Side-chain recognition between a nanobody and ribosomal protein uS9

The target is uS9, a protein of the small ribosomal subunit. Its sequence is: MKKNNYDYNATGRRKSSSSRVFIKKGNGNISINKKNIDIFFSRKIYCSMITKPLELIKMNNKLDLYITVKGGGTSGQAGAIRHGITRVLIKYDNLFRKDLKKAGFITRDDRKVERKKVGLKKARRSPQFSKR

The binder is a nanobody (VHH) with the starting sequence: QLQLVESGGGLVQAGGSLRLSCTASGRTFYMGWFRQGPGKEREFVALISLISGMTYYADSVKGRFTISRDNAKNTLYLQMNSLKSEDTAVYYCAAATENYPDLNDLPYWGKGTRVTVSS

The two are predicted to dock like this:
Amino acid sequence: MKKNNYDYNATGRRKSSSSRVFIKKGNGNISINKKNIDIFFSRKIYCSMITKPLELIKMNNKLDLYITVKGGGTSGQAGAIRHGITRVLIKYDNLFRKDLKKAGFITRDDRKVERKKVGLKKARRSPQFSKR
Amino acid sequence: QLQLVESGGGLVQAGGSLRLSCTASGRTFYMGWFRQGPGKEREFVALISLISGMTYYADSVKGRFTISRDNAKNTLYLQMNSLKSEDTAVYYCAAATENYPDLNDLPYWGKGTRVTVSS
């Protein structure tokens, strides 16, 4: 079976990094840019970060993942991959959404809310017509 | 057109048990149970994914109700134990034939089966 044997795919993004994640039923093999995940990321913290969504829903030994990633640095690429994994898992089964959301994997910008509140108070002293 | 037929409702004393069944006429992706009590809005009870096997329960029934499926008979079950008067409702089987984005509003519904829990 070839690459058209994958059932679902999604993209992920983090900073200037982007990923494409393809999944099928399997036994837990993860390929990133044609390399095993442990070879692609030398630091194990990134491997752990990427696999956490799969471990949370107990699918880490039940799916094979084929991943391409480009742009940015290592941290951004790991984030893009995790984001893509999260999105493709929801496409696979929408029931995963509740657990993935509770764990915080369904998040785009981690700093936005508090800075927006401070900015709105400053914007109230300035006209709201200003751009930023 | 998917058809869903519930059975197993009835009158039961508080603390008792009852098992509901729902037979689907075709292949399903999700199957689940919802209920509507007297004067109340319809509420989620339990759901199972037939692809991942994952189950979800409303907090009000966790530990008391168990959802399961017999793949050979294409039949969904709801085992209801330790029944309370507030469990009195019409119980509806619901399903989707594909991955569905709004799991609280599935596209296929049965006619319902009444469960009455007396004290």

The site is a largely helical stretch of uS9 from Lys91 to Asp99, with Asp93 in a short connecting loop and Lys25 and Met59 nearby. Residues are numbered sequentially along each chain, without an antibody numbering scheme. Every structure and effect described here is computed, and none is measured. Each variant is compared with the parent sequence, the best design up to that point, and its changes are kept only if it improves on that parent.

With Y30N/S49K, computed binding goes down. In the parent, Tyr30 of CDR1 and Ser49 of CDR2 both hydrogen-bond to target Asp93, and the tyrosine also reaches target Asn94 and Leu95. The variant cannot be placed reliably. A lysine, although opposite in charge to the aspartate, apparently does not make up for two well-positioned hydroxyls.

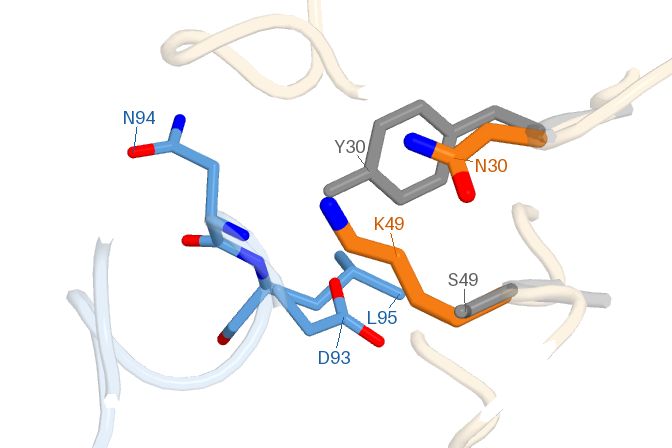
Y30N/S49K is overlaid on the parent pose near target Asp93, Asn94 and Leu95, with old side chains gray, new ones orange and target residues blue. Only one of the repeated predictions is pictured each time, with dashes for its possible hydrogen bonds; only those that persist from model to model count as bonds in the text.

F29M/S49V is computed to be unfavorable and yields no dependable pose. Binder Phe29 only grazes target Tyr8, Tyr92 and Asp93. Valine at 49 cannot form the serine's hydrogen bond, which is a likely cost, although the loss of the aromatic ring may contribute.

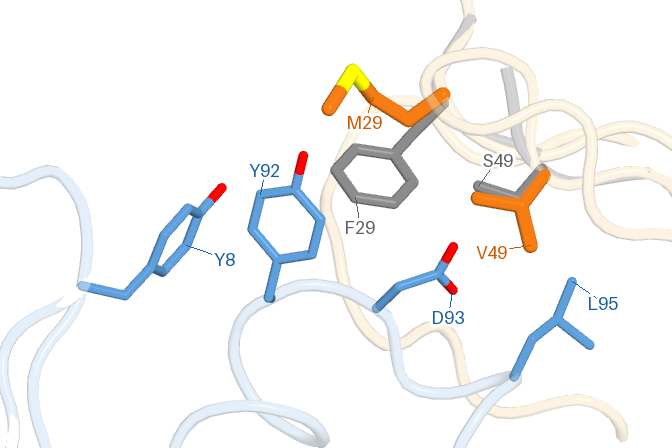
F29M/S49V is overlaid on the parent pose beside target Tyr8, Tyr92, Asp93 and Leu95.

S49G alone lowers computed binding, again leaving the pose uncertain. Glycine adds no bulk, so crowding cannot be the cause. All three replacements of binder Ser49 remove the hydroxyl that bonds to target Asp93, suggesting that this group matters.

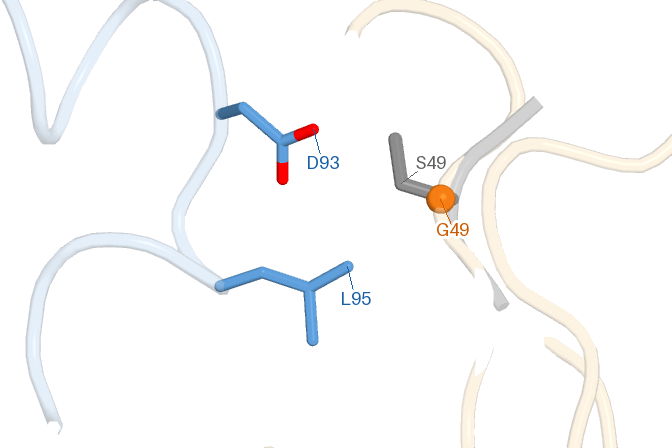
S49G is shown with target Asp93 and Leu95.

The CDR2 change I51D is computed to be unfavorable. The parent's isoleucine rests against target Tyr92, while the variant has no settled placement. Aspartate probably gives up nonpolar contact and brings a negative charge close to target Asp93.

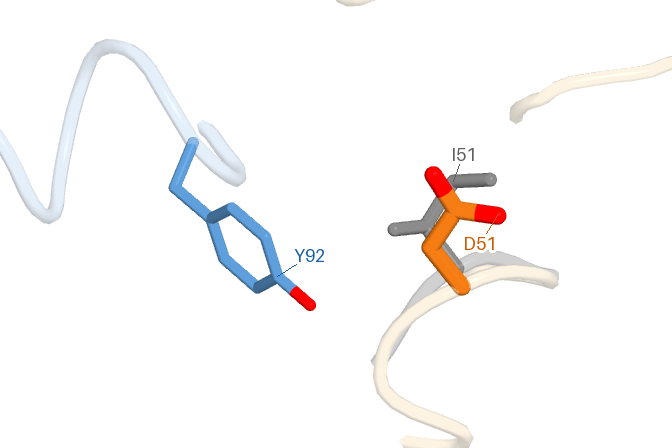
I51D is overlaid on the parent pose next to target Tyr92.

With Y100I/P101F in CDR3, computed binding goes up, and this variant becomes the parent sequence. Binder residue 100 only brushes target Asn94 before and after. The backbone hydrogen bond from Pro101 to Asn94 gives way to light contact of Phe101 with target Asn94 and Arg97. The benefit may therefore be indirect: the pose shifts, binder Ile51 meets target Asp93, and binder Asn99 gains a hydrogen bond to the backbone of target Tyr92.

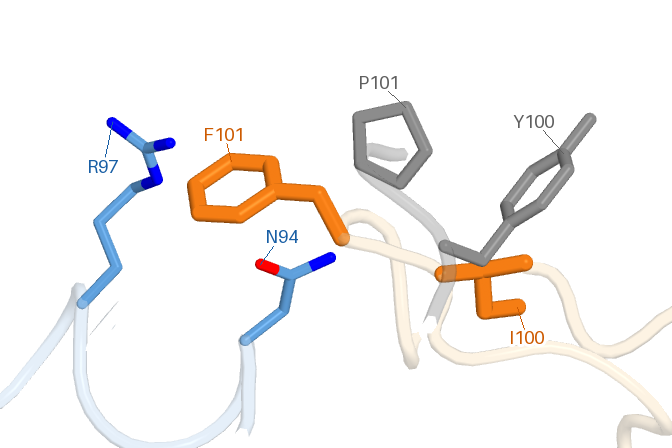
Y100I/P101F is shown with target Asn94 and Arg97.

I51R/N99D sends computed binding sharply down, and no reliable complex emerges. Binder Ile51 lies against target Tyr92 and Asp93, while Asn99 bonds to the target backbone at Lys91, Tyr92 and Asn94. Aspartate cannot donate hydrogen bonds to backbone carbonyls as an amide can, and arginine puts a long, charged chain in a packing position. Either could be responsible.

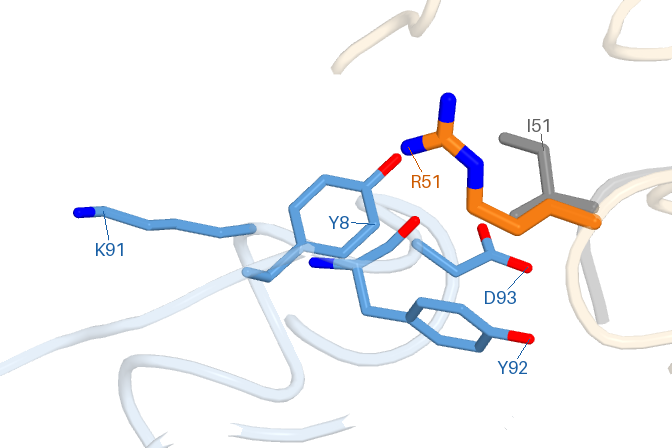
I51R is overlaid on the parent pose among target Tyr8, Lys91, Tyr92 and Asp93.

M54A/F101D is computed to be favorable, and both changes are carried forward. In CDR2, the packing of Met54 against target Phe96 dwindles to a light touch from alanine. Binder Asp101, however, forms a hydrogen bond to target Asn94 and a salt bridge with Arg97, polar residues that phenylalanine only skimmed. The pose also shifts, bringing binder Ser52 against target Tyr92. The new polar contacts are a plausible cause, but neither change is tested alone.

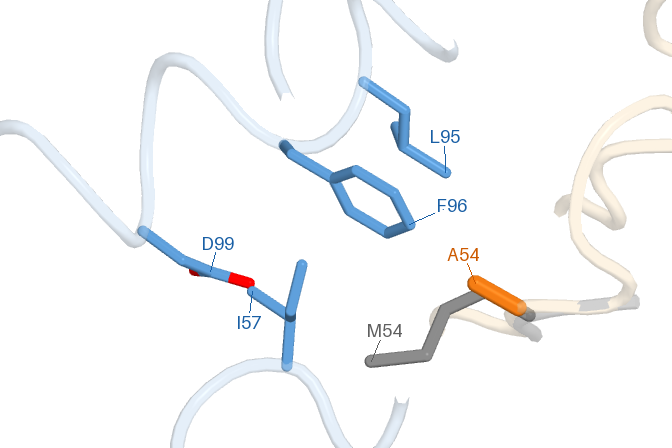
M54A is shown with target Ile57, Leu95, Phe96 and Asp99.

Computed binding falls steeply with N99F. The binder's asparagine bonds to the backbone of target Lys91, Tyr92 and Asn94, whereas phenylalanine lies against target Asp93, Asn94, Val113 and Arg115 in a shifted pose. Binder Ile51 also loses its backbone bond to Tyr92. Added packing seems a poor substitute for an amide that satisfies the target's main chain.

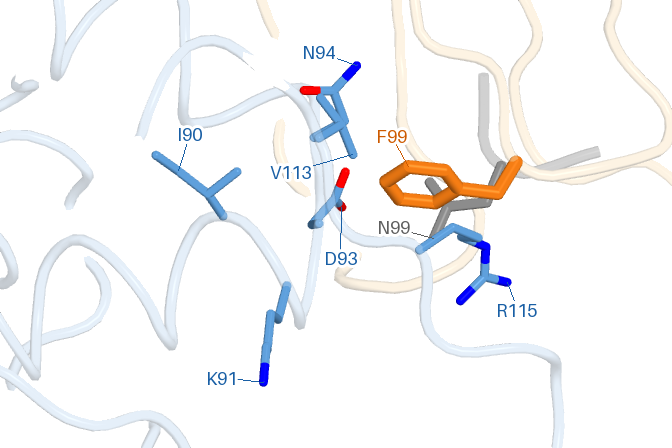
N99F is shown near target Lys91, Asp93, Asn94, Val113 and Arg115, with the parent overlaid on the new pose.

I100N/N104D leaves computed binding about the same, so the parent stays. In CDR3, Asp104 makes a salt bridge with target Lys98, which Asn104 hardly reached, while residue 100 loses its faint contact with target Asn94. The pose moves, adding some contacts but breaking the backbone bond from binder Ile51 to target Tyr92. Gains and losses may cancel, and surface salt bridges often contribute little because water competes for both charges.

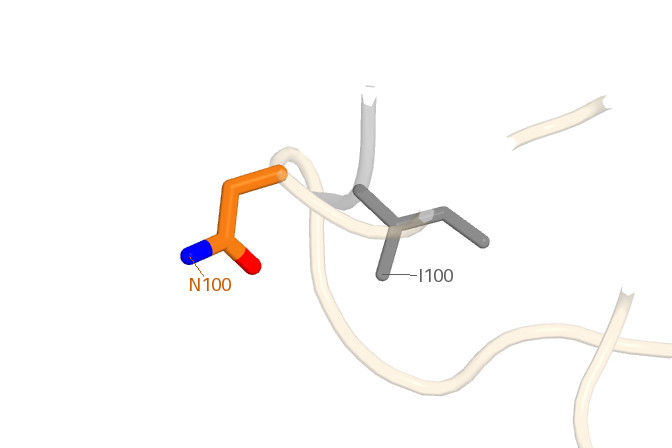
I100N is shown with the parent overlaid on the new pose and no target residue close enough to draw.

L103V raises computed binding and enters the parent sequence. This CDR3 position sits against target Leu95 with either side chain, so its contacts do not explain the gain. The shorter, beta-branched valine may let the loop settle more comfortably.

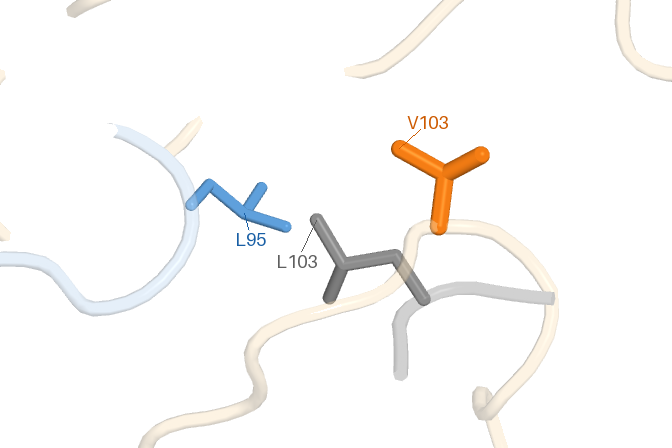
L103V is shown with target Leu95.

S49H/I100L is computed to be strongly unfavorable, with no trustworthy pose. In the current parent, binder Ile100 packs against target Leu95 and shares a main-chain hydrogen bond with it, an arrangement leucine might disturb. Histidine can form hydrogen bonds but is probably too large to meet target Asp93 as Ser49 does.

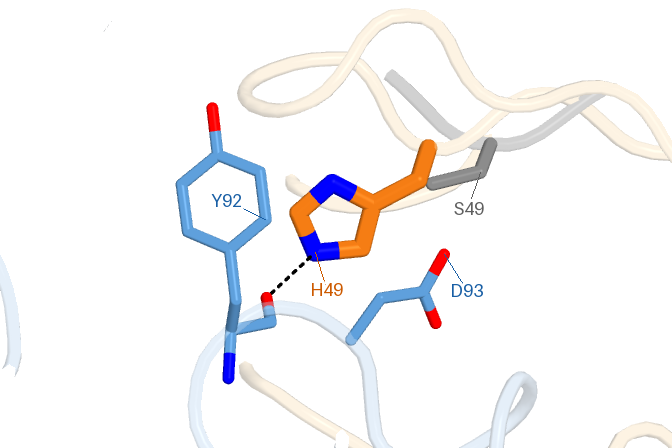
S49H is shown with target Tyr92 and Asp93.

With D101Y/V103L, computed binding drops a long way. Binder Asp101, which in this parent simply rests against target Asn94, becomes a tyrosine that reaches target Arg97, Glu114 and Val118 and hydrogen-bonds to the glutamate. Residue 103 still contacts target Leu95, but as the pose shifts, binder Tyr30 loses its packing there and Ile100 its main-chain bond. The new ring may pull CDR3 out of register, adding to the cost of restoring leucine.

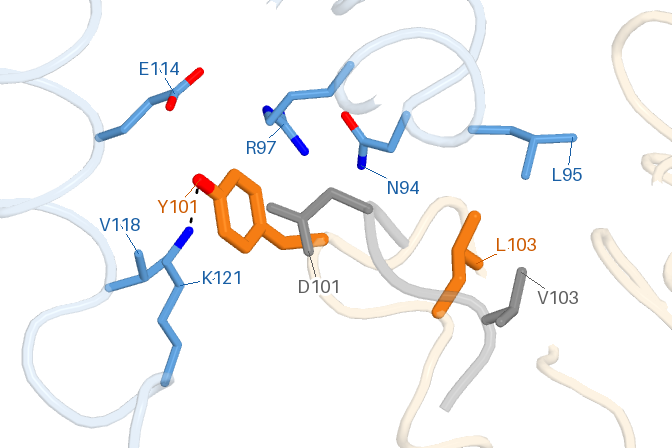
D101Y/V103L is shown near target Asn94, Leu95, Arg97, Glu114 and Val118, with the parent overlaid on the new pose.

S52M/A54V brings a large fall in computed binding. Binder Ser52 nestles among target Met59, Tyr92 and Phe96 while bonding to Asp93. Methionine lacks that bond and extends toward target Lys25 and Leu63, and binder Ser49 loses its own bond to Asp93. Valine at 54 keeps contact with Phe96 and adds Met59, so position 52 is the likelier source of the penalty.

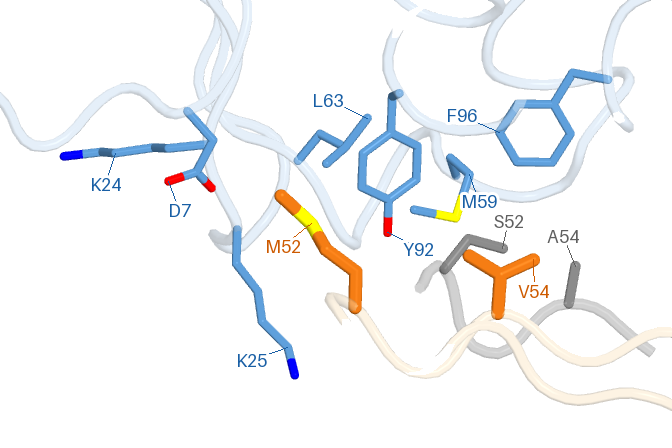
S52M/A54V is shown with target Lys25, Met59, Leu63, Tyr92 and Phe96.

The pair I51W/D101Y is computed to be highly unfavorable. Tryptophan spreads over target Tyr8, Lys25 and Tyr92 and makes hydrogen bonds there, but gives up the isoleucine's contact with Asp93. Binder residue 101 stays against target Asn94, while the pose shifts and Ile100 loses its bond to target Leu95. The contacts do not clearly explain so large a drop, though both variants bearing Tyr101 fare badly.

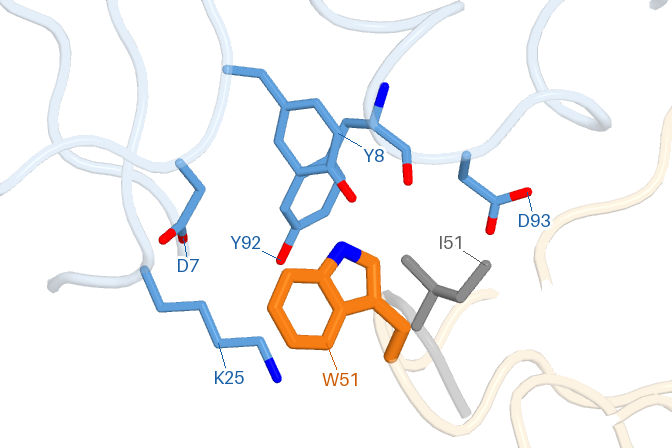
I51W is shown with target Tyr8, Lys25, Tyr92 and Asp93.

Computed binding goes far down with S52Y/N99H, and the binder's position becomes uncertain. Tyrosine retains a hydroxyl but probably cannot fit where Ser52 meets target Asp93. Histidine at binder position 99 may also miss the asparagine's bonds to the backbone of target Tyr92 and Asn94.

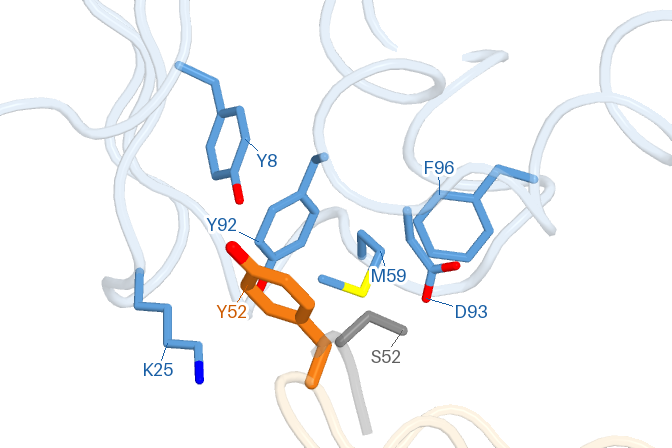
S52Y is overlaid on the parent pose among target Met59, Tyr92, Asp93 and Phe96.

L47H/S52L is computed to be very unfavorable and gives no credible pose. Binder Leu47, at the edge of CDR2, has only marginal contact with target Leu95. Leucine at 52 removes the hydrogen bond to target Asp93 and adds bulk in a close-fitting spot. All three enlargements of Ser52 accompany large losses, which suggests a size limit, although each comes with a second change.

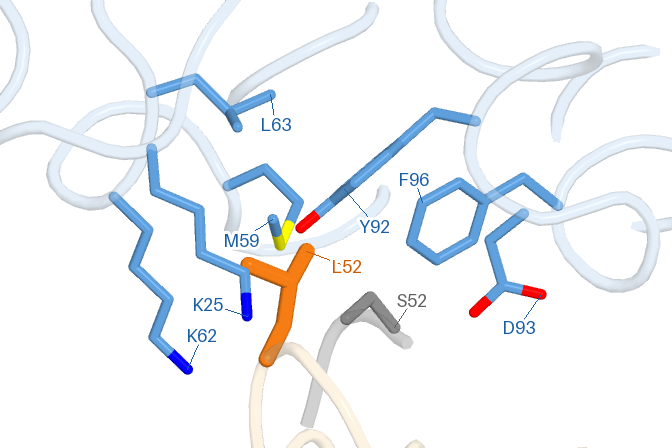
S52L is overlaid on the parent pose among target Lys25, Met59, Tyr92, Asp93 and Phe96.

With I51L/N99Q, computed binding goes up, and both changes are kept. Binder Leu51 preserves the backbone bond to target Tyr92 and the packing against Asp93, though it no longer packs against the tyrosine. Gln99 retains the bonds to the backbone of target Tyr92 and Asn94 and adds Lys91, while binder Ile100 loses its main-chain bond to target Leu95. The longer reach of the same amide group may help, but its effect cannot be separated from that of the leucine.

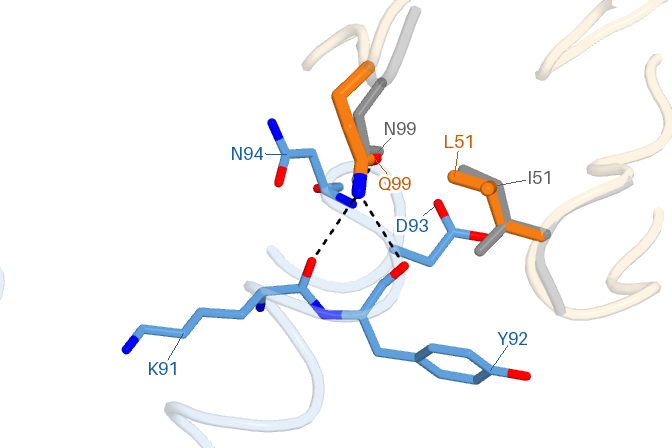
I51L/N99Q is shown with target Lys91, Tyr92, Asp93 and Asn94.

The best design of the series carries I51L/M54A/N99Q/Y100I/P101D/L103V, and its computed binding is far above that of the start. Its sequence is: QLQLVESGGGLVQAGGSLRLSCTASGRTFYMGWFRQGPGKEREFVALISLLSGATYYADSVKGRFTISRDNAKNTLYLQMNSLKSEDTAVYYCAAATEQIDDVNDLPYWGKGTRVTVSS

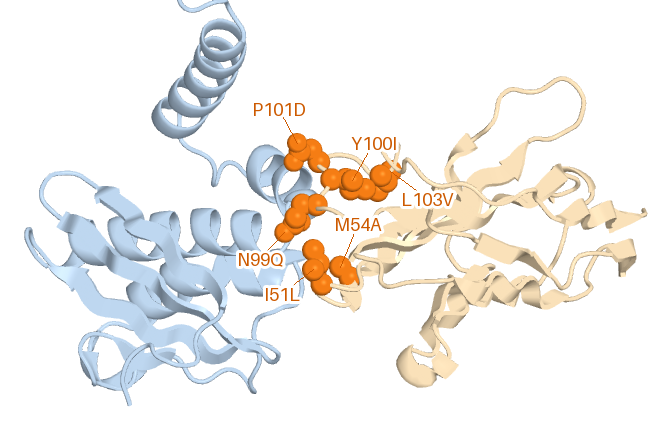
The final complex is shown with the target pale blue, the binder pale orange and side chains that differ from the start as orange spheres.

The predictions favor a binder that surrounds target Asp93 with hydroxyl groups, supplied by Tyr30, Ser49 and Ser52, and that offers an amide at position 99 to the backbone of target Lys91, Tyr92 and Asn94. Beside this polar center, binder Tyr30, Tyr56, Ile100 and Val103 cover target Leu95, with valine preferred to leucine at 103, and a small Ala54 meets target Phe96. The best designs hold a medium-sized aliphatic residue at binder position 51 and an aspartate at 101, next to target Asn94.

The predictions argue against replacing either serine, placing charge or a large ring at 51, exchanging the amide at 99 for an acid or a ring, and putting tyrosine at 101, although much of this evidence comes from paired changes. Bulky side chains that reach new parts of uS9 tend to accompany lower computed binding, and the modelled site favors compact ones that preserve the hydrogen bonds around target Asp93.